# Side chains at the interface of a DUF6673 minibinder

The target, a DUF6673 domain-containing protein: MELIINDVKLEGDLMDADFMEKFEQSMIKMRDTAQAKKRENFPTAAANYRAQCEVVNVCFDEIFGSGTADRLFHGKMNVMEHLKAIEKVSEWAASERKTLNDFTNRYTQRQQAATRQMQTAQFVSQQHGHGKGKRH

The starting minibinder, 89 residues long: MSSNSSFDLEGFKKLFSLKELKELKKENKKKIKELKKDKEGNKDKIEMAEIKQGMIKKTIKALESDNPGYYEVAAVYLISLYVFMTLFP

Structure prediction before any mutation:
């Protein structure tokens, strides 16, 4: 599934170990940063909005590369746009996980079919011990 | 021998437990019903509460899967909901 946010195509591969590690570390950092900023006393709602948008911007740049947040948001600090962007990452991650699960299920079905064929061949071989040694 | 770099869902579940999320779902549903008594006067509040409800439902679904392959999905939903509720309590 392609990840497209605000008409920007983002590149990522959750099946790649290096990318997944970067994704995981950025999620941990975003969690910790968001919790720390919630404990701060912001003088205005606008200051709080900017702080939360910055948390999201750092996350996108760490996962998808420097400049990503600028490409997505063009310096705007709109909290709803930032939250919707994070939700699309969640939907993309769920879609990628489903793709892996579907692939794994197909592979498992092929192994089970091969195992059944071996078990059937072994069963027939055991039964053919009753077979006649007669040829015509 | 620190393993602080390991990704674990328990650290993200501290943002919201499944029990808390189910309680939030019920409370927000009641709030939506009350707001809809004046649909025109509460139009913006209804829209925000509906978005919140959707996020809560997706988070619960991700957590109830209890499959290691979905931990990253649950983590993103938990963080998204946490930031949302910080901004729009």
């Amino acid at each position: 599934m392609e990840l497209i946010i605000n008409d920007v195509k983002l590149e990522g591969d959750l099946m790649d170990a290096d990318f997944m590690e970067k994704f995981e570390q950025s999620m941990i950092k975003m969690r910790d940063t968001a919790q720390a900023k919630k404990r701060e006393n912001f003088p205005t709602a606008a200051a709080n909005y900017r702080a939360q948008c910055e948390v999201v911007n750092v996350c996108f740049d760490e996962i998808f590369g420097s400049g990503t947040a600028d490409r997505l948001f063009h310096g705007k600090m709109n909290v709803m746009e930032h939250l919707k962007a994070i939700e699309k990452v969640s939907e993309w991650a769920a879609s990628e996980r489903k793709t892996l699960n579907d692939f794994t299920n197909r592979y498992t079905q092929r192994q089970q079919a091969a195992t059944r064929q071996m078990q059937t061949a072994q069963f027939v071989s055991q039964q053919h011990g009753h077979g006649k040694g007669k040829r015509h | 021998m620190s393993s602080n770099s390991s990704f674990d869902l328990e650290g993200f579940k501290k943002l919201f437990s499944l029990k808390e999320l189910k309680e939030l779902k019920k409370e927000n549903k009641k709030k939506i019903k009350e707001l809809k008594k004046d649909k025109e006067g509460n139009k913006d509040k209804i829209e925000m509460a509906e978005i919140k409800q959707g996020m809560i439902k997706k988070t619960i679904k991700a957590l109830e899967s209890d499959n290691p392959g979905y931990y990253e999905v649950a983590a993103v939903y938990l963080i998204s909901l946490y930031v949302f509720m910080t901004l729009f309590p």

The site is mostly helical. Binder helix 4 lies along a hydrophobic strip that includes target F23, M27, M30 and L83, bordered by charged residues such as R31, E87, E91 and R97. The binder's N-terminal loop and helices 1 and 3 add flanking contacts.

All structures and outcomes here are computed rather than measured, so real binding may differ. Each design is compared with the parent, the best design up to that point.

## 1. V76S

Binder V76, in helix 4, rests against target F23, M27 and S90. What happens with serine there?

Result: Predicted affinity decreases, and the binder cannot be placed reliably. A small polar side chain probably suits this hydrophobic patch poorly.

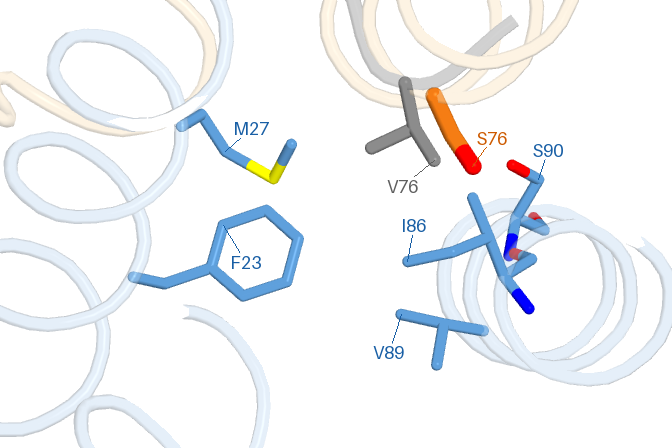
V76S on the parent's pose near target F23, M27 and S90, with the old side chain gray, the new one orange and target residues blue. In every panel, a dashed line is a polar contact in that particular model; some don't hold up in repeat predictions, and the text doesn't count them.

## 2. K58Y

Binder K58, in helix 3, forms salt bridges with target E87 and E91. How does tyrosine fare?

Result: The mutation is predicted to impair binding. No dependable pose emerges, but losing a positive charge beside the glutamates is a plausible cause.

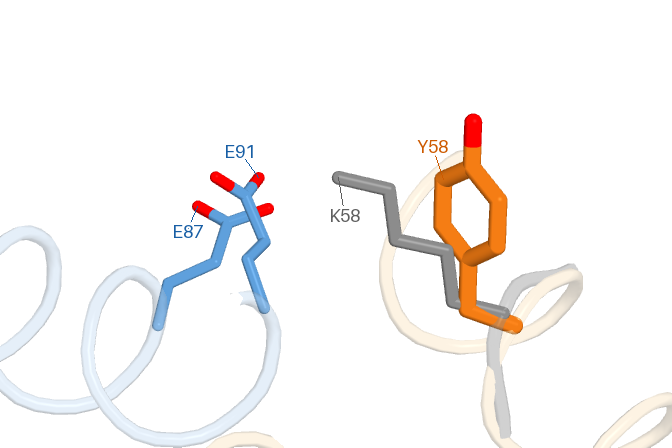
K58Y on the parent's pose, beside target E87 and E91.

## 3. G69D

Binder G69, in helix 4, only grazes target R97. What does aspartate do here?

Result: Predicted affinity is about the same. D69 meets target N101 and makes a backbone hydrogen bond to it, with no evident benefit.

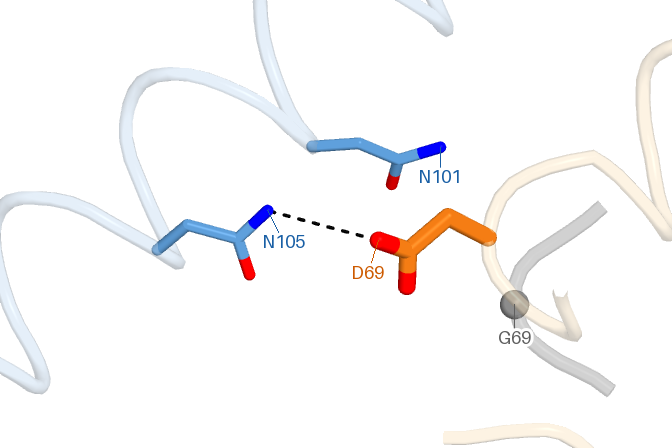
G69D near target N101 and N105, with the parent laid onto the new pose.

## 4. V73I

Binder V73, in helix 4, touches target A93 and A94. What follows from the slightly larger isoleucine?

Result: The design ties with the parent in the prediction. I73 touches target A94 and R97, apparently an even trade.

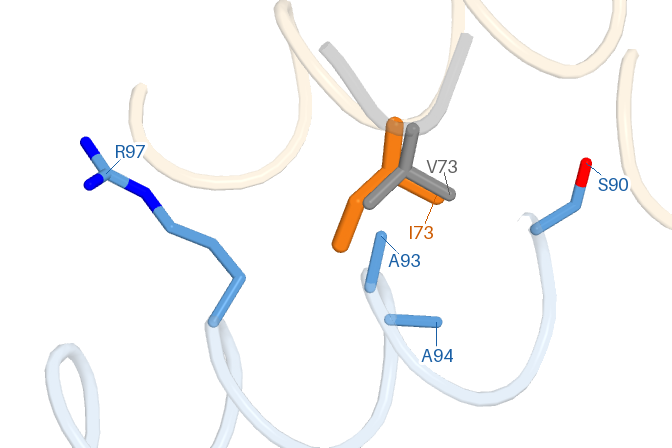
V73I beside target S90, A93, A94 and R97.

## 5. V73E

What if the same valine, against target A93 and A94, becomes a charged glutamate?

Result: Predicted binding hardly changes. E73 still touches target A94, while binder Y77 loses target S90. Position 73 seems to tolerate quite different chemistry.

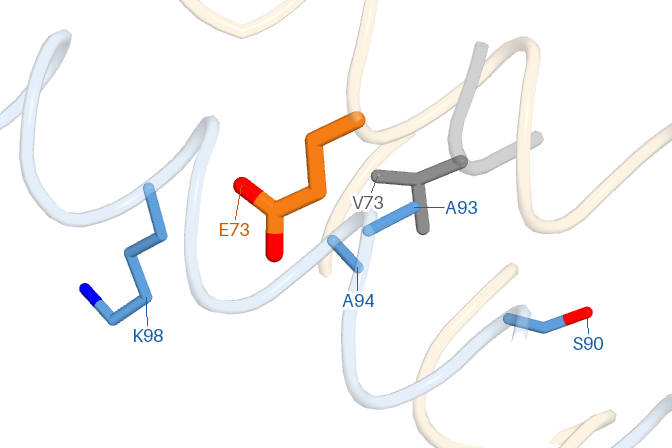
V73E beside target S90, A93, A94 and K98.

## 6. L15Y/I51V

Binder L15, in helix 1, contacts target R31 and Q35, while I51, in helix 3, skims target M80. How do tyrosine and valine compare?

Result: The modelled interface is about as good as before. Y15 hydrogen-bonds to target Q35 and V51 meets target E87, but the rearrangement brings no net gain. The starting design remains the parent.

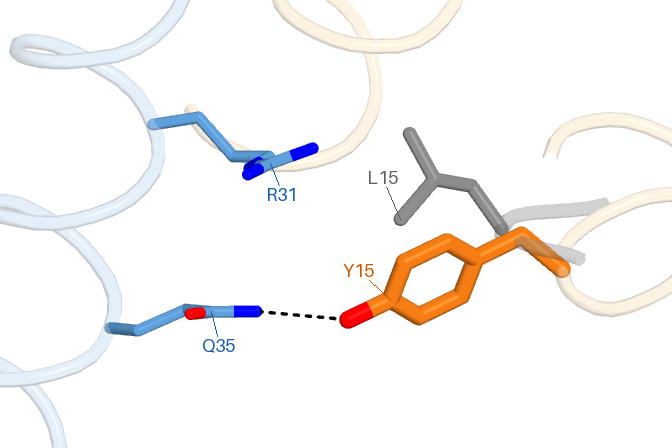
L15Y near target R31 and Q35, with the parent laid onto the new pose.

## 7. V76L

Binder V76 sits against target F23, M27 and S90. What does leucine change?

Result: Predicted affinity increases greatly, and this design becomes the parent. L76 keeps those neighbors and reaches target V89, although binder K58 loses its salt bridge to target E91. Leucine probably fills the hydrophobic patch more fully, and it generally suits a helix better than valine.

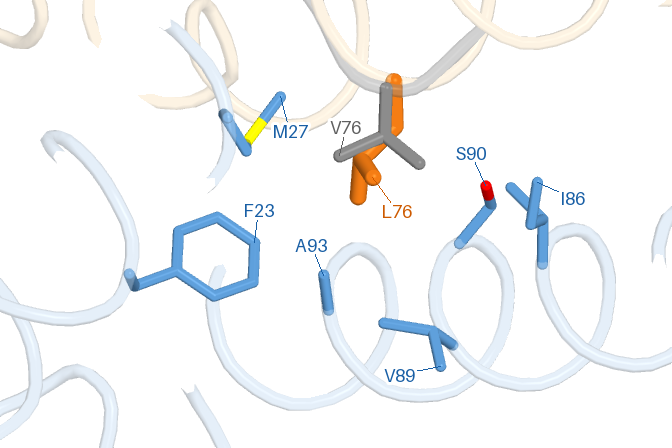
V76L among target F23, M27, V89 and S90.

## 8. E72W/V73I

In helix 4, binder E72 touches target M20 and F23 and forms a salt bridge with R97, while V73 contacts target A93 and A94. How do tryptophan and isoleucine fare together?

Result: The modelled interface improves, and both mutations carry forward. In a shifted pose, W72 lies against target M20, F23, A93 and R97 and hydrogen-bonds to E24, while I73 contacts target A94, R97 and K98. V73I alone was neutral in an earlier parent, which suggests, without proving, that the gain comes from tryptophan covering nonpolar surface.

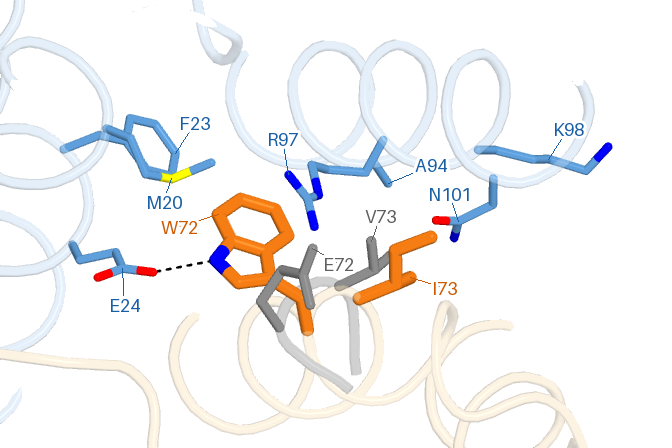
E72W/V73I near target M20, F23, E24, A94 and R97, with the parent laid onto the new pose.

## 9. M55S/L87Y

Binder M55, in helix 3, leans on target E87, and L87, in helix 4, contacts target A34, Q52 and L83. What comes of shrinking the first and enlarging the second?

Result: The design falls far behind in the prediction, with no trustworthy pose. Tyrosine may crowd its neighbors, or serine may give up useful packing. The effects cannot be separated.

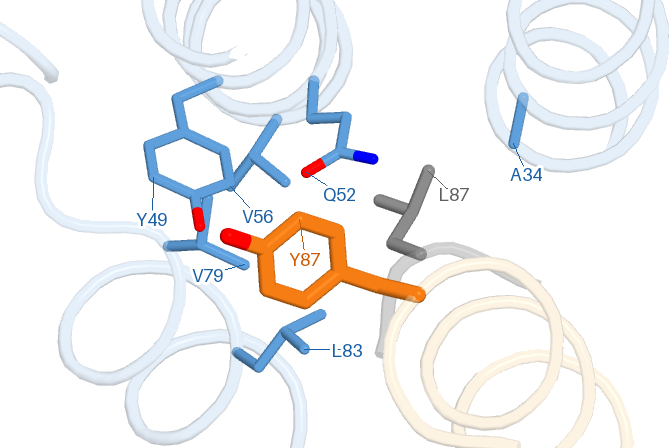
L87Y on the parent's pose, among target A34, Y49, Q52 and L83.

## 10. S6L/W72E

Binder S6, in the N-terminal loop, brushes target E24 and I28. W72 contacts target M20, F23, A93 and R97 and hydrogen-bonds to E24. What do leucine and glutamate do in their places?

Result: Predicted affinity decreases sharply. L6 gains contact with target E24 and Q25, but E72 scarcely reaches target R97. Losing the tryptophan's broad coverage is a likely cause, though S6L may contribute.

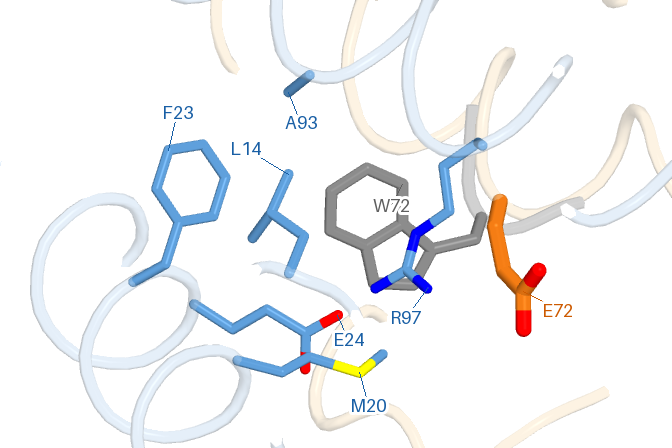
W72E near target M20, F23, E24, A93 and R97.

## 11. F7N

Binder F7, in the same loop, lies across target E24, M27 and I28. How does asparagine compare?

Result: The modelled interface deteriorates greatly. N7 makes no lasting contact with the target, suggesting that the hydrophobic ring anchors this loop.

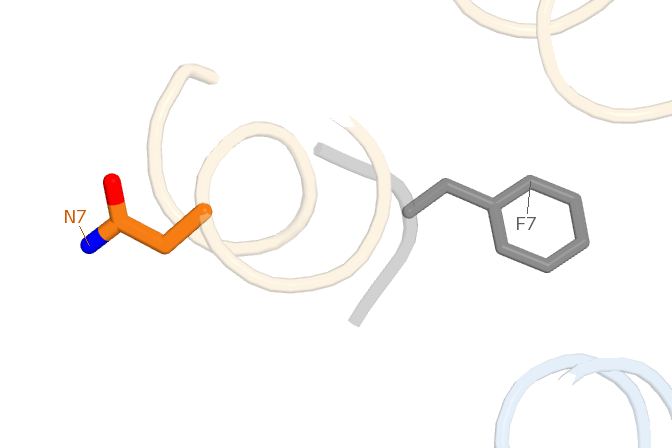
F7N with the parent laid onto the new pose and no target residue close enough to draw.

## 12. G11E

Binder G11, in helix 1, has no consistent contact with the target. What is the effect of glutamate?

Result: G11E is predicted to improve binding and joins the parent. E11 makes no consistent contact either, so contacts do not explain the gain. Replacing a flexible glycine may steady the helix.

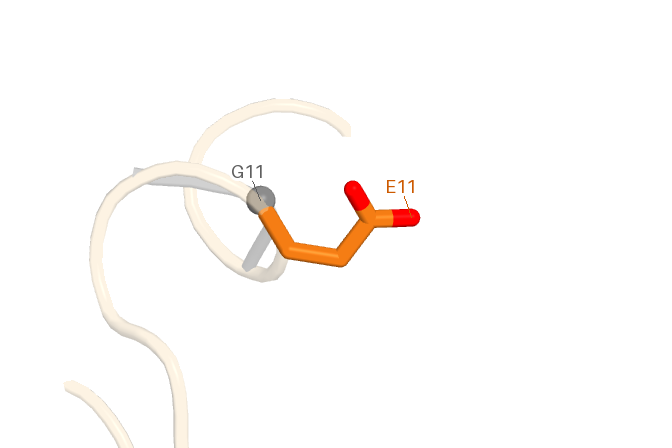
G11E, with no target residue near enough to show.

## 13. F12Y

Binder F12, in helix 1, touches target I28. What does adding a hydroxyl do?

Result: Predicted affinity holds level, and the parent keeps F12. Y12 still touches target I28, so either ring appears to serve.

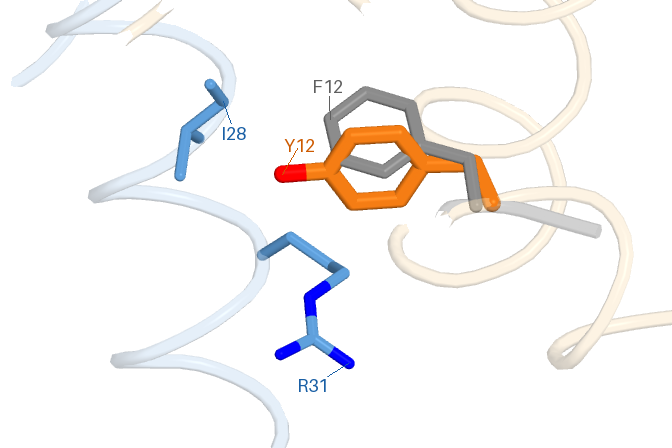
F12Y beside target I28 and R31.

## 14. F12Q/W72F

Binder F12 contacts target I28, while W72 spans target M20, F23, A93 and R97 and hydrogen-bonds to E24. How do glutamine and phenylalanine fare?

Result: The pair comes out behind in the prediction. Q12 trades target I28 for a hydrogen bond to R31. F72 keeps the packing but cannot hydrogen-bond to target E24. Either loss could be responsible.

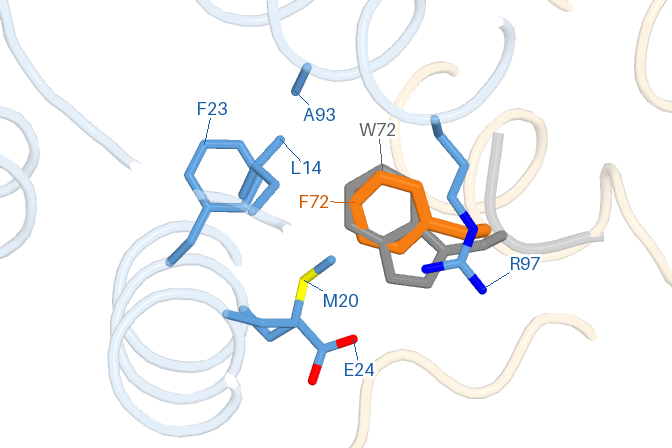
W72F near target M20, F23, E24, A93 and R97.

## 15. S6E

Binder S6 makes only glancing contact with target E24 and I28. What happens with a negative charge here?

Result: Predicted binding is essentially unchanged, and S6 stays. E6 is just as loosely engaged, probably too peripheral for its charge to matter.

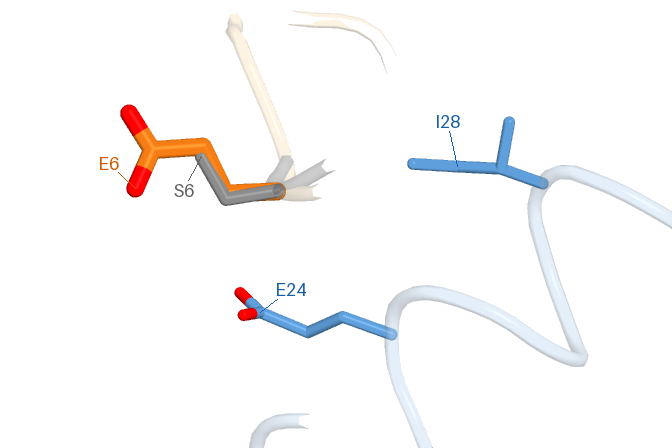
S6E near target E24 and I28.

## 16. F7K/D44Y

Binder F7 contacts target E24, M27 and I28, with a backbone hydrogen bond to E24. D44, in helix 3, touches target M80. What do lysine and tyrosine bring?

Result: Together they are predicted to impair binding severely. Y44 still touches target M80, but K7 disengages from the target. This echoes F7N and points to the missing ring, although D44Y is not tested alone.

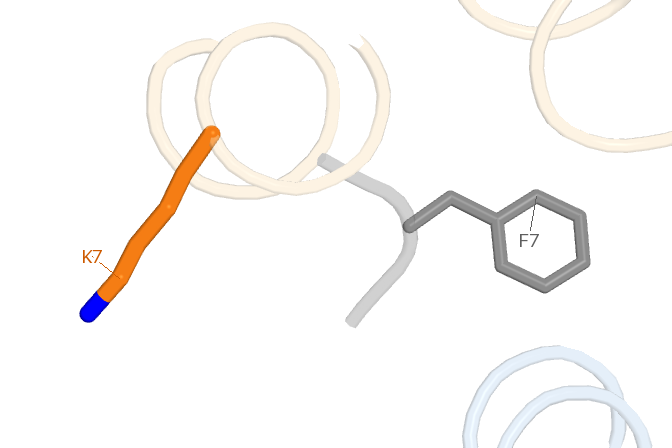
F7K with the parent laid onto the new pose and no target residue within drawing range.

## 17. F84W

Binder F84, in helix 4, rests on target L83. How does a larger ring system compare?

Result: The prediction is a draw, and F84 stays. W84 touches the same target leucine, so the added bulk apparently finds nothing more to cover.

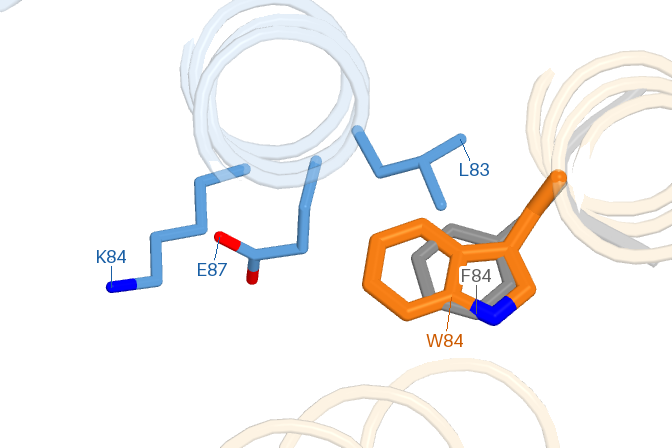
F84W beside target L83, K84 and E87.

## 18. L87V

Binder L87 contacts target A34, Q52 and L83, with a backbone hydrogen bond to Q52. What follows from shortening it to valine?

Result: Predicted affinity decreases steeply. V87 meets target Y49, Q52 and V79 in a shifted pose, and binder D44 and E47 lose target M80 and K84, respectively. Leucine's reach may help seat the whole binder.

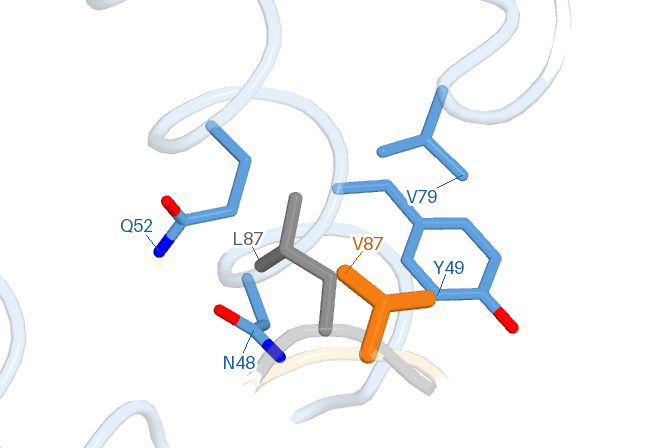
L87V near target Y49, Q52 and V79, with the parent laid onto the new pose.

## 19. L76P

Binder L76 now touches target F23, S90, A93 and A94. What does proline do here?

Result: The modelled interface deteriorates drastically. P76 contacts only target M27 and S90. Proline has less reach and lacks a backbone NH, so it probably both underfills the patch and disturbs helix 4.

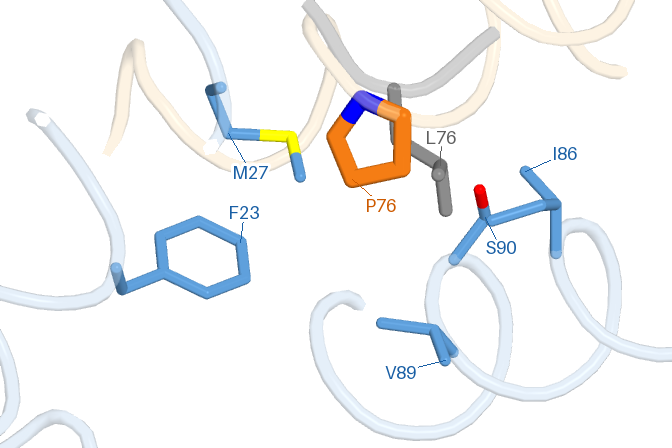
L76P near target F23, M27 and S90, with the parent laid onto the new pose.

## The best design

The best design carries G11E/E72W/V73I/V76L. It comes out far ahead of the start in the prediction, with a confidently modelled interface.

Its sequence: MSSNSSFDLEEFKKLFSLKELKELKKENKKKIKELKKDKEGNKDKIEMAEIKQGMIKKTIKALESDNPGYYWIAALYLISLYVFMTLFP

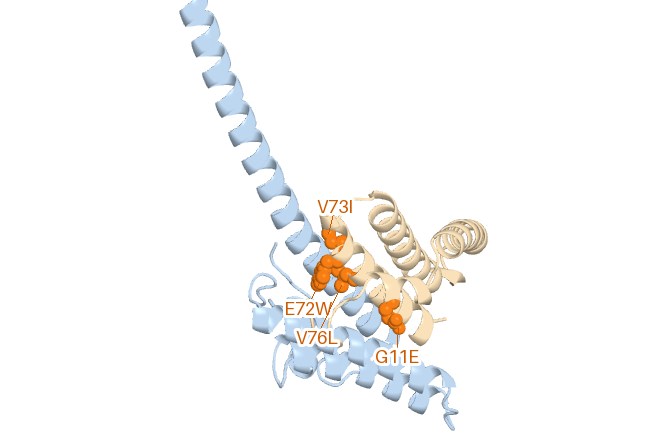
The final complex, with the target pale blue, the binder pale orange and side chains that differ from the start as orange spheres.

## What does this target want from a binder?

The predictions favor well-fitted hydrophobic side chains along binder helix 4. Leucine is preferred at 76, against target F23 and S90, and at 87, against target A34, Q52 and L83. Tryptophan at 72 combines packing with a hydrogen bond to target E24, though its support comes from paired mutations.

On the flanks, the predictions favor phenylalanine at binder position 7, over target M27 and I28, and lysine at 58, near target E87 and E91. Glutamate is preferred to glycine at binder position 11, perhaps for helix stability. Binder positions 6, 12, 69, 73 and 84 tolerate the single mutations tried.

The changes to avoid, by these predictions, are serine or proline at binder position 76, a polar residue at 7, tyrosine at 58 and a shorter side chain at 87. Tyrosine at 87 and replacements for W72 are also suspect.